Interviewer: A tryptophan on one of the target's helices lies beside the strands that this antibody Fv faces. The target is a BolA family transcriptional regulator from Pseudomonadota, possibly one domain of it: MQLDLITQIKTKLESCFNYSEVKVSGDGRHFQAVIVSDDFLNKNRIARHKMVYEALGKSMESEIHALSIKTYTVSEWTNIE

The starting Fv is: VH: QVQLVQSGAEVKKPGSSVKVSCKASGGSISDHPVSWVRQAPGQGLEWMGWILAMDGKTNYAQKFQGRVIITADESSNTAYMELNSLKSEDTAVYYCAKRGKRSPGSSSSSGNNGEEIWGQGTMVTVSS VL: DIVLTQTPLSLPVSLGDQASISCRSSQSLQNFFDYNYLHWYLQKPGQSPKLLIYKASNLASGVPDRFSGSGSGTDFTLKISRVEAEDLGVYFCSQGGLMRPWTFGAGTKLELK

This is the structural model for those sequences.
Amino acid sequence: MQLDLITQIKTKLESCFNYSEVKVSGDGRHFQAVIVSDDFLNKNRIARHKMVYEALGKSMESEIHALSIKTYTVSEWTNIE
Amino acid sequence: QVQLVQSGAEVKKPGSSVKVSCKASGGSISDHPVSWVRQAPGQGLEWMGWILAMDGKTNYAQKFQGRVIITADESSNTAYMELNSLKSEDTAVYYCAKRGKRSPGSSSSSGNNGEEIWGQGTMVTVSS
Amino acid sequence: DIVLTQTPLSLPVSLGDQASISCRSSQSLQNFFDYNYLHWYLQKPGQSPKLLIYKASNLASGVPDRFSGSGSGTDFTLKISRVEAEDLGVYFCSQGGLMRPWTFGAGTKLELK
């Protein structure tokens, strides 16, 4: 169950963000997602958060009790690597 | 559909410089990094560097650090690679390459995520 | 520095044969995102390289399903189930991710016997 939802979240985010790299982890109730995509260029933190939840969709939102989201452009990601 | 069209072949003398252009059409030069790769006659592929046109951030291969300058001009939708202090070993075909951006609303199937566009190549000959 | 070693360097075949090309990396190509950043290209004579397989096993756009990629970590394989004339050329493995340096293998020439 936990692995299935992690895989579902990862796959869904990968499908919605161009040339994205996505890591999802969690314990079945609390999840963390790290998403790198240049779809986030010129988007503030609130806009990026909205983009991620729109990508997941309402039905998947209802299955996720807590999701910590970190979003990066490619340039931002290379600065912390 | 994104296309990358490069400038024409050049013949250069040792010690001079060359600047190759790479113009995008059907999409933006700035939506993903543009890489430059060269191939000497009968040899393999050699990565030179990339640029993200949106913020001008570059990364150069160590071999070319100090000799290569990669730039982009969003207004003309064109990336450039300049190689200075040319030597006969720099005789090669120079390619630009980038990935295409997925259209809004398109499926996540192998299409857009597996699309990579290469320019036609620019032959640069360095001879005395 | 990551070194990619391709074997064989030359692979003579007859049309309809299966073909298998190996790429070994000096370091693991799996990263924080759990992807294997190993890619395969075909370069036909007089043409630019064309992406065939990305991230070890994913078919690129427009690539026929007779091509497949497998492997993880340091050992990767490209297979062609039935070689066609249009598959002849030089195959390169490469490594690289988002904004990372790319490295290429030396190439494997797929040619008719």
């Amino acid at each position: 169950m936990q692995l299935d939802l992690i895989t579902q979240i990862k796959t869904k985010l990968e499908s919605c963000f161009n040339y994205s790299e996505v890591k999802v982890s969690g314990d079945g109730r609390h999840f963390q997602a790290v998403i790198v995509s240049d779809d986030f260029l010129n988007k503030n933190r609130i806009a990026r958060h909205k983009m991620v939840y729109e990508a997941l969709g309402k039905s998947m939102e209802s299955e996720i009790h807590a999701l910590s989201i970190k979003t990066y452009t490619v340039s931002e990601w290379t600065n912390i690597e | 559909q994104v296309q990358l069209v490069q400038s024409g072949a050049e013949v250069k003398k040792p010690g001079s410089s060359v600047k190759v252009s790479c113009k995008a059409s059907g999409g933006s030069i700035s939506d993903h990094p543009v890489s430059w790769v060269r191939q000497a006659p009968g040899q393999g592929l050699e990565w030179m560097g990339w640029i993200l046109a949106m913020d001008g951030k570059t990364n150069y291969a160590q071999k070319f650090q100090g000799r290569v300058i990669i730039t982009a001009d969003e207004s003309s939708n064109t990336a450039y690679m300049e190689l200075n202090s040319l030597k006969s070993e720099d005789t090669a075909v120079y390619y630009c390459a980038k990935r295409g951006k997925r259209s809004p609303g398109s499926s996540s199937s192998s299409g857009n995520n597996g699309e990579e566009i290469w320019g036609q190549g620019t032959m640069v000959t360095v001879s005395s | 520095d990551i070194v990619l070693t391709q074997t064989p360097l030359s692979l003579p075949v007859s049309l309809g044969d299966q073909a298998s090309i190996s790429c070994r990396s000096s370091q693991s190509l799996q990263n924080f995102f759990d992807y294997n950043y190993l890619h395969w290209y075909l370069q036909k004579p007089g043409q630019s390289p064309k992406l065939l397989i990305y991230k070890a096993s994913n078919l690129a756009s427009g690539v026929p399903d007779r091509f497949s990629g497998s492997g993880s970590g340091t050992d990767f394989t490209l297979k062609i189930s039935r070689v066609e004339a249009e598959d002849l050329g030089v195959y390169f493995c490469s490594q690289g991710g988002l904004m990372r340096p790319w490295t290429f293998g030396a190439g494997t020439k797929l040619e008719l016997k």

How should we read the results?

Designer: As predictions: structures and binding effects are computed, and none of these antibodies has been made or tested. Numbering is sequential along each chain. HC and LC mark the heavy and light chains, and unmarked residues, like that tryptophan, W77, are the target's. Each mutant is compared with the working design, the best so far.

Interviewer: What does HC M54L do, in CDR-H2?

Designer: The methionine rests against L41, in a target loop. Predicted affinity is essentially unchanged. Leucine keeps the contact, so either hydrophobic side chain seems to serve. We keep methionine.

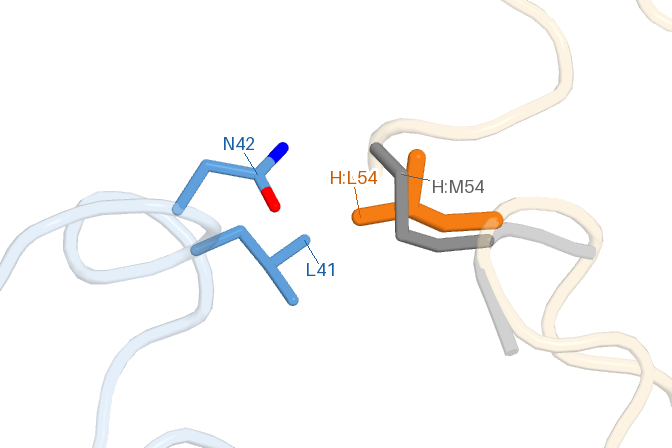
HC M54L near L41 and N42, with the old side chain gray, the new one orange and target residues blue. Here and below, any dashes link polar atoms that lie close in one sampled model; some don't hold up in repeat predictions, and the text doesn't count them.

Interviewer: And HC S108N, in CDR-H3?

Designer: The serine only grazes S15. The modelled interface holds level, and serine stays. Asparagine finds no lasting partner, though HC N112 gains a hydrogen bond to the Y19 backbone.

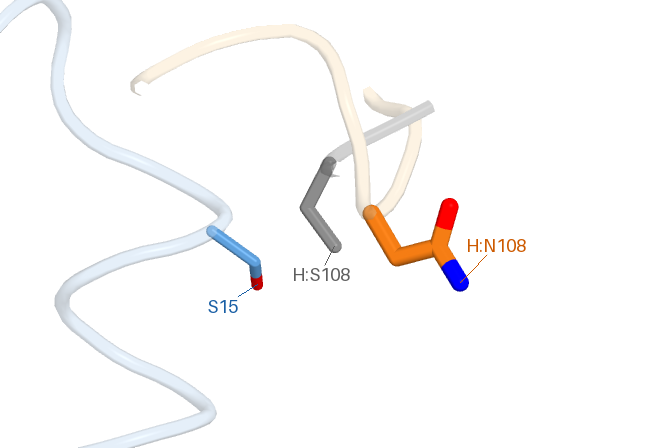
HC S108N beside S15.

Interviewer: What about LC Q30L, in CDR-L1?

Designer: The glutamine has no steady contact with the target. Predicted affinity is higher, and this becomes the working design. Leucine makes no steady contact either, but LC Y35 now lies against K10. The benefit may come indirectly, through the loop's shape.

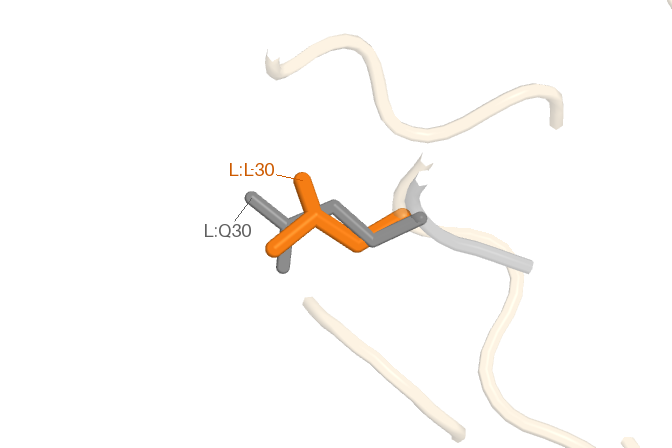
LC Q30L, with no target residue near enough to draw.

Interviewer: Suppose we combine HC G100Y, LC D34W and LC Y35W.

Designer: The glycine's backbone hydrogen-bonds to Y19, and the aspartate forms a salt bridge with K23. The tyrosine touches K10, E14 and E21, and hydrogen-bonds to E14 and the V22 backbone. The modelled interface deteriorates sharply, so we discard the mutant. No reliable pose emerges. Lost polar pairings or added bulk could be responsible, but no one substitution can be blamed.

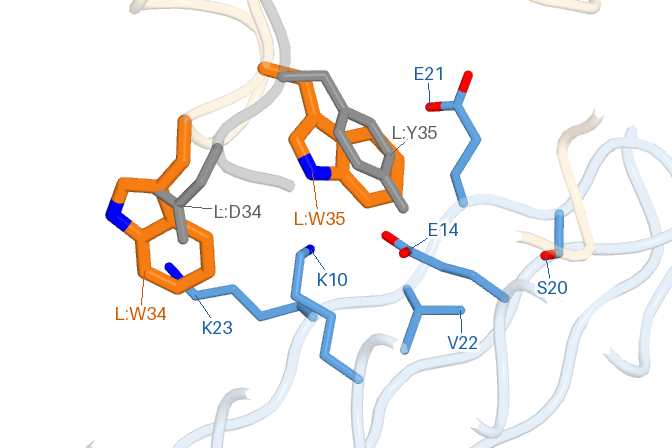
LC D34W and LC Y35W, laid onto the earlier design's pose, near K10, E14, E21, V22 and K23.

Interviewer: How about HC P33K, HC G111D and LC L98K?

Designer: The proline has no steady contact, the glycine brushes S15, and the CDR-L3 leucine sits against E21, V36 and V74. Predicted affinity is far lower, and all three are dropped. The Fv has no dependable placement. A charge beside two valines may be costly, though replacing proline and glycine could also disturb the loops.

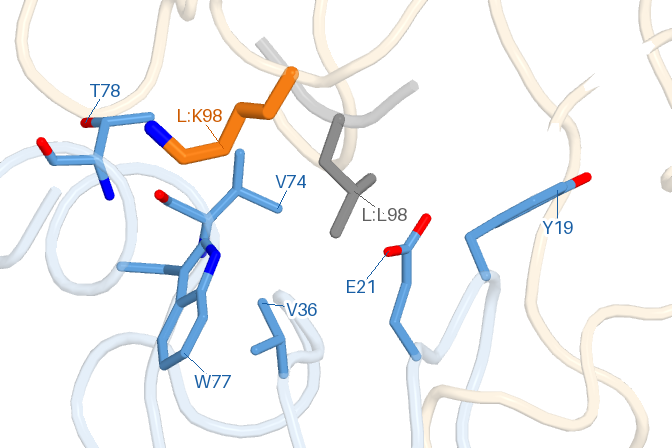
LC L98K, laid onto the earlier design's pose, near E21, V36, V74 and W77.

Interviewer: What happens with LC F32I?

Designer: The ring lies against K23, V34 and W77, and the backbone hydrogen-bonds to K23. This substitution alone makes the modelled interface deteriorate severely, leaving no credible pose. Isoleucine is hydrophobic too, so the site probably needs the flat ring's shape and reach. Phenylalanine stays.

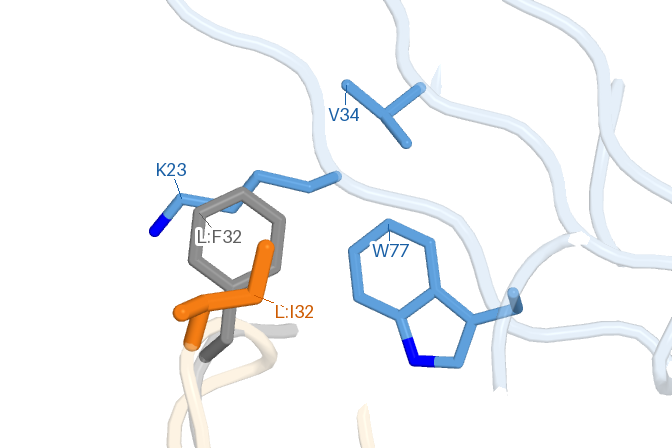
LC F32I with K23, V34 and W77.

Interviewer: And its neighbor, LC N31K?

Designer: The asparagine makes only glancing contact with E21. Predicted affinity is much lower, and we reject it. The pose becomes uncertain, although lysine might seem to suit a glutamate. So slight a contact doesn't explain this; perhaps asparagine supports the shape of CDR-L1.

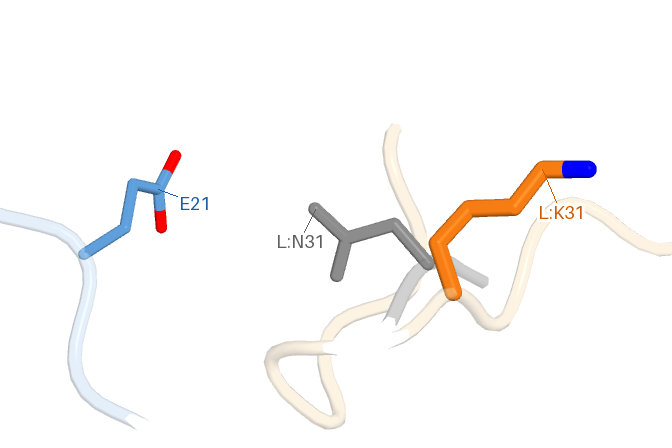
LC N31K beside E21.

Interviewer: What about HC G100R?

Designer: Glycine offers its backbone hydrogen bond to Y19. Predicted affinity hardly moves, so glycine remains. Arginine keeps that bond, plausibly because it needs no particular side chain. HC R102 gains a backbone bond to N18, while LC Y35 loses K10.

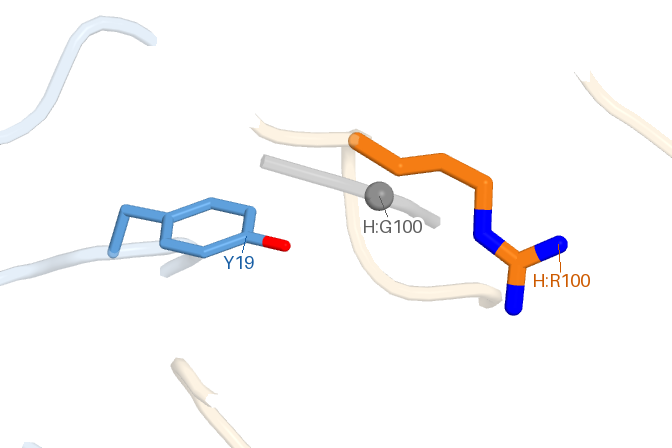
HC G100R beside Y19.

Interviewer: Take HC K57S, HC G100L and LC F33E together.

Designer: The lysine hydrogen-bonds to T78 and N79, and the glycine to Y19. The phenylalanine covers E21, V22, K23, V36 and W77, with a backbone bond to K10. The modelled interface deteriorates badly, and the working design stands. No trustworthy pose remains. Putting an acid on a largely nonpolar patch beside E21 is a plausible cause, but it isn't isolated.

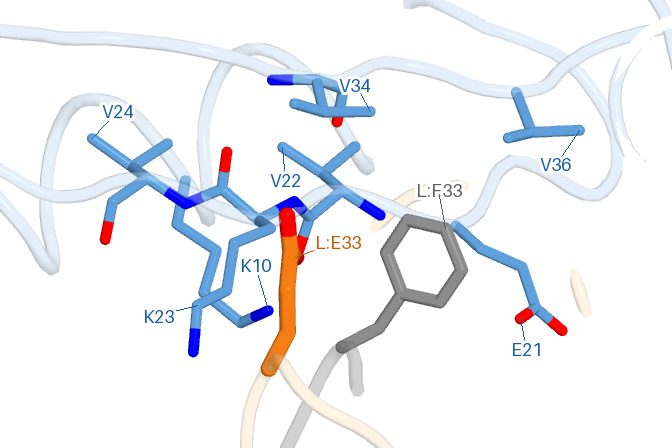
LC F33E, laid onto the earlier design's pose, near E21, V22, K23 and V36.

Interviewer: And HC S30L, HC N112L and LC M99N?

Designer: The serine has no steady partner, the asparagine skims E14, F17 and Y19, and the methionine rests on V74 and T78. Predicted affinity is lower, so none is kept. Neither leucine engages, while LC N99 touches W77 and T78 and hydrogen-bonds to E81. The pose shifts, and HC contacts with L41, T78 and Y19 are lost, which may outweigh the new bond.

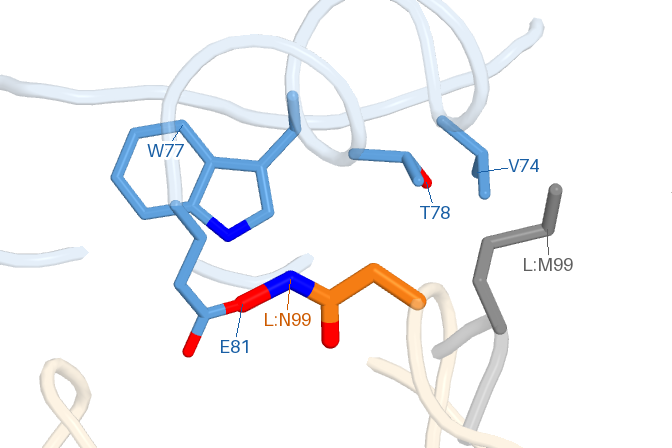
LC M99N among V74, W77, T78 and E81.

Interviewer: What comes of HC S106V, HC S107D and LC L98F?

Designer: Neither serine holds the target, while the leucine meets E21, V36 and V74. The modelled interface is about as good as before, and we leave these out. The valine grazes C16; the aspartate and phenylalanine make no steady contact. HC K57 and LC M99 both lose T78. The contacts don't explain why these losses cost so little.

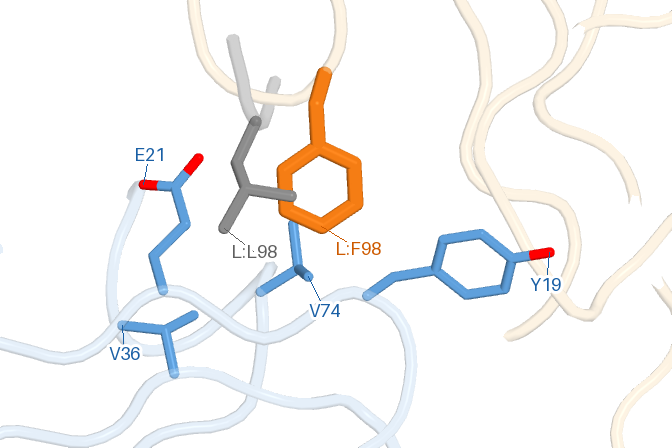
LC L98F near Y19, E21, V36 and V74.

Interviewer: How does HC L52R fare?

Designer: This CDR-H2 leucine leans on S75. Predicted affinity stays level, and leucine is retained. Arginine forms a salt bridge with D38, and LC F33 picks up V34, but HC D55 and HC K57 lose their hydrogen bonds to S75, T78 and N79. Gains and losses seem to cancel.

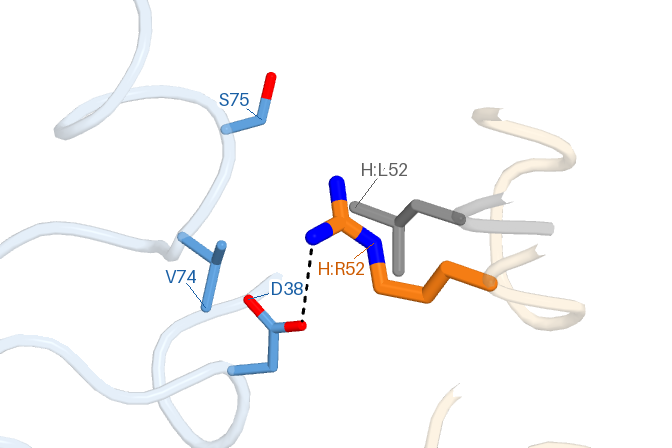
HC L52R with D38, V74 and S75.

Interviewer: And LC G97Y, in CDR-L3?

Designer: The glycine has no steady target contact. The modelled interface improves, and tyrosine joins the working design. It hydrogen-bonds to E81, probably because its long ring carries a hydroxyl within reach. HC P33 also meets Y19, although HC contacts with T78, Y19 and N18 elsewhere drop away.

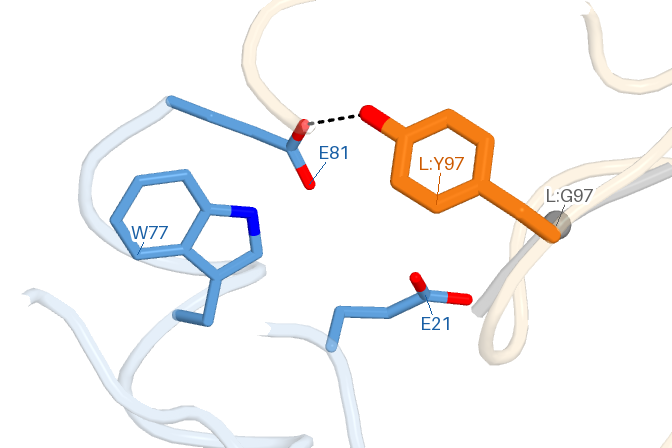
LC G97Y near E21, W77 and E81.

Interviewer: What about HC D55E, HC N113Y and LC M99A?

Designer: The aspartate touches L41 and hydrogen-bonds to S75, close to the like-charged D38. The asparagine brushes Y19, and the methionine touches V74. Predicted affinity is higher, and all three are carried forward. Glutamate, still near D38's charge, packs against D38, L41 and S75 and adds a bond to the S75 backbone. The new tyrosine has no steady contact, and alanine only skims V74 and T78. LC Y35 gains a hydrogen bond to E21, while LC contacts with K10 and the HC P33 contact with Y19 disappear. Glutamate's reach may help, but the credit can't be divided.

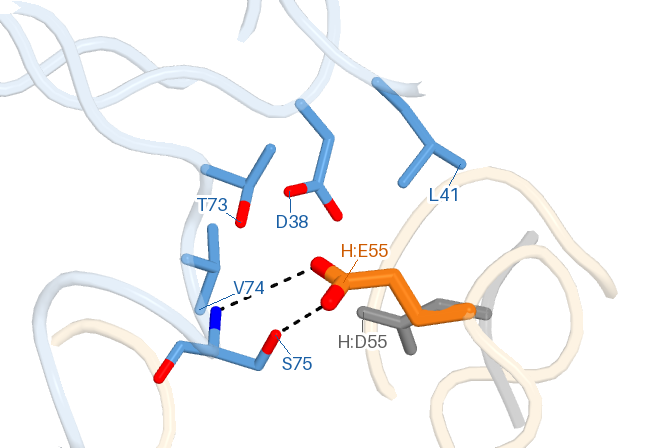
HC D55E with D38, L41, V74 and S75.

Interviewer: What does LC Y97N do?

Designer: The tyrosine hydrogen-bonds to E81. Predicted affinity is far lower, so tyrosine stays. Asparagine makes no steady contact and the pose shifts. Despite new contacts with N18, Y19 and V34, HC E55 loses its bond to the S75 backbone and LC Y35 its bond to E21. Like glycine, asparagine is probably too short to reach E81.

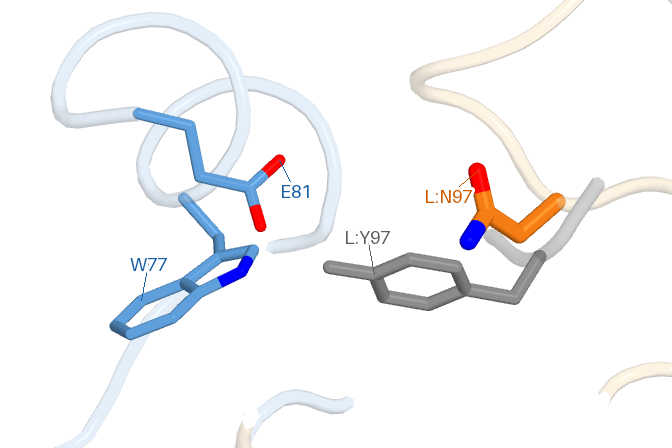
LC Y97N near W77 and E81.

Interviewer: And HC G100V, HC N112W and LC F33N?

Designer: The glycine now just grazes Y19. The asparagine lies against Y19 and hydrogen-bonds to the S20 backbone, while the phenylalanine spans E21, V22, K23, V36 and W77. The modelled interface deteriorates greatly, and the mutant is set aside. It has no convincing pose. Losing the ring could explain that, as could crowding around Y19.

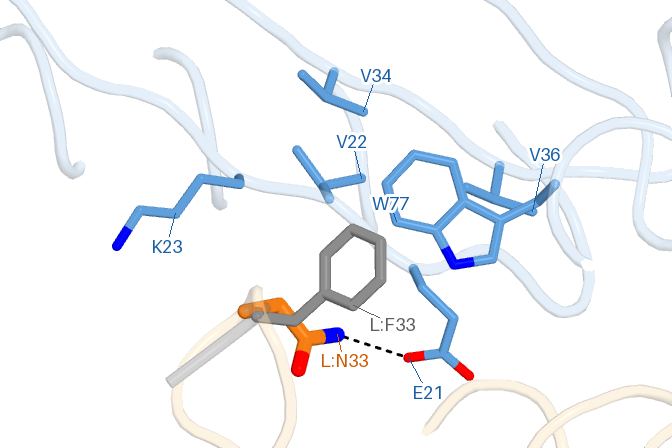
LC F33N among E21, V22, K23, V36 and W77.

Interviewer: Which design is best overall?

Designer: The one carrying LC Q30L, LC G97Y, LC M99A, HC D55E and HC N113Y. Its predicted affinity is far higher than the start's, and its interface is modelled with confidence: VH: QVQLVQSGAEVKKPGSSVKVSCKASGGSISDHPVSWVRQAPGQGLEWMGWILAMEGKTNYAQKFQGRVIITADESSNTAYMELNSLKSEDTAVYYCAKRGKRSPGSSSSSGNYGEEIWGQGTMVTVSS VL: DIVLTQTPLSLPVSLGDQASISCRSSQSLLNFFDYNYLHWYLQKPGQSPKLLIYKASNLASGVPDRFSGSGSGTDFTLKISRVEAEDLGVYFCSQGYLARPWTFGAGTKLELK

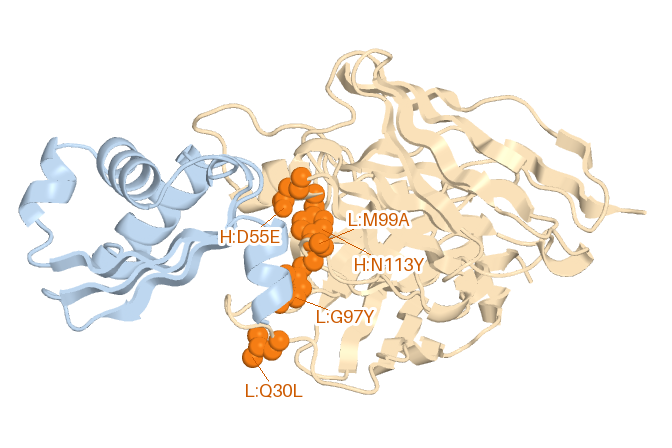
The final complex, with the target pale blue, the binder pale orange and side chains differing from the start as orange spheres.

Interviewer: So what does this target want?

Designer: The predictions favor aromatic rings at LC F32 and LC F33, covering W77 and the strand residues E21, K23, V34 and V36. The evidence is direct for LC F32, whereas LC F33 changes only alongside other substitutions. They favor a long hydrogen-bond donor, LC Y97, reaching E81, with LC N31 preserved and leucine at LC position 30.

Around that core, the best model pairs LC D34 with K23, LC Y35 with E21 and HC E55 with S75. Methionine or leucine suits HC position 54 against L41, and HC H32, HC R99 and HC N112 gather around Y19.

The predictions argue against isoleucine at LC position 32, lysine at LC position 31 and a short side chain at LC position 97. Less certainly, they discourage polar replacements for LC F33, a charge at LC position 98, and tryptophans in place of LC D34 and LC Y35.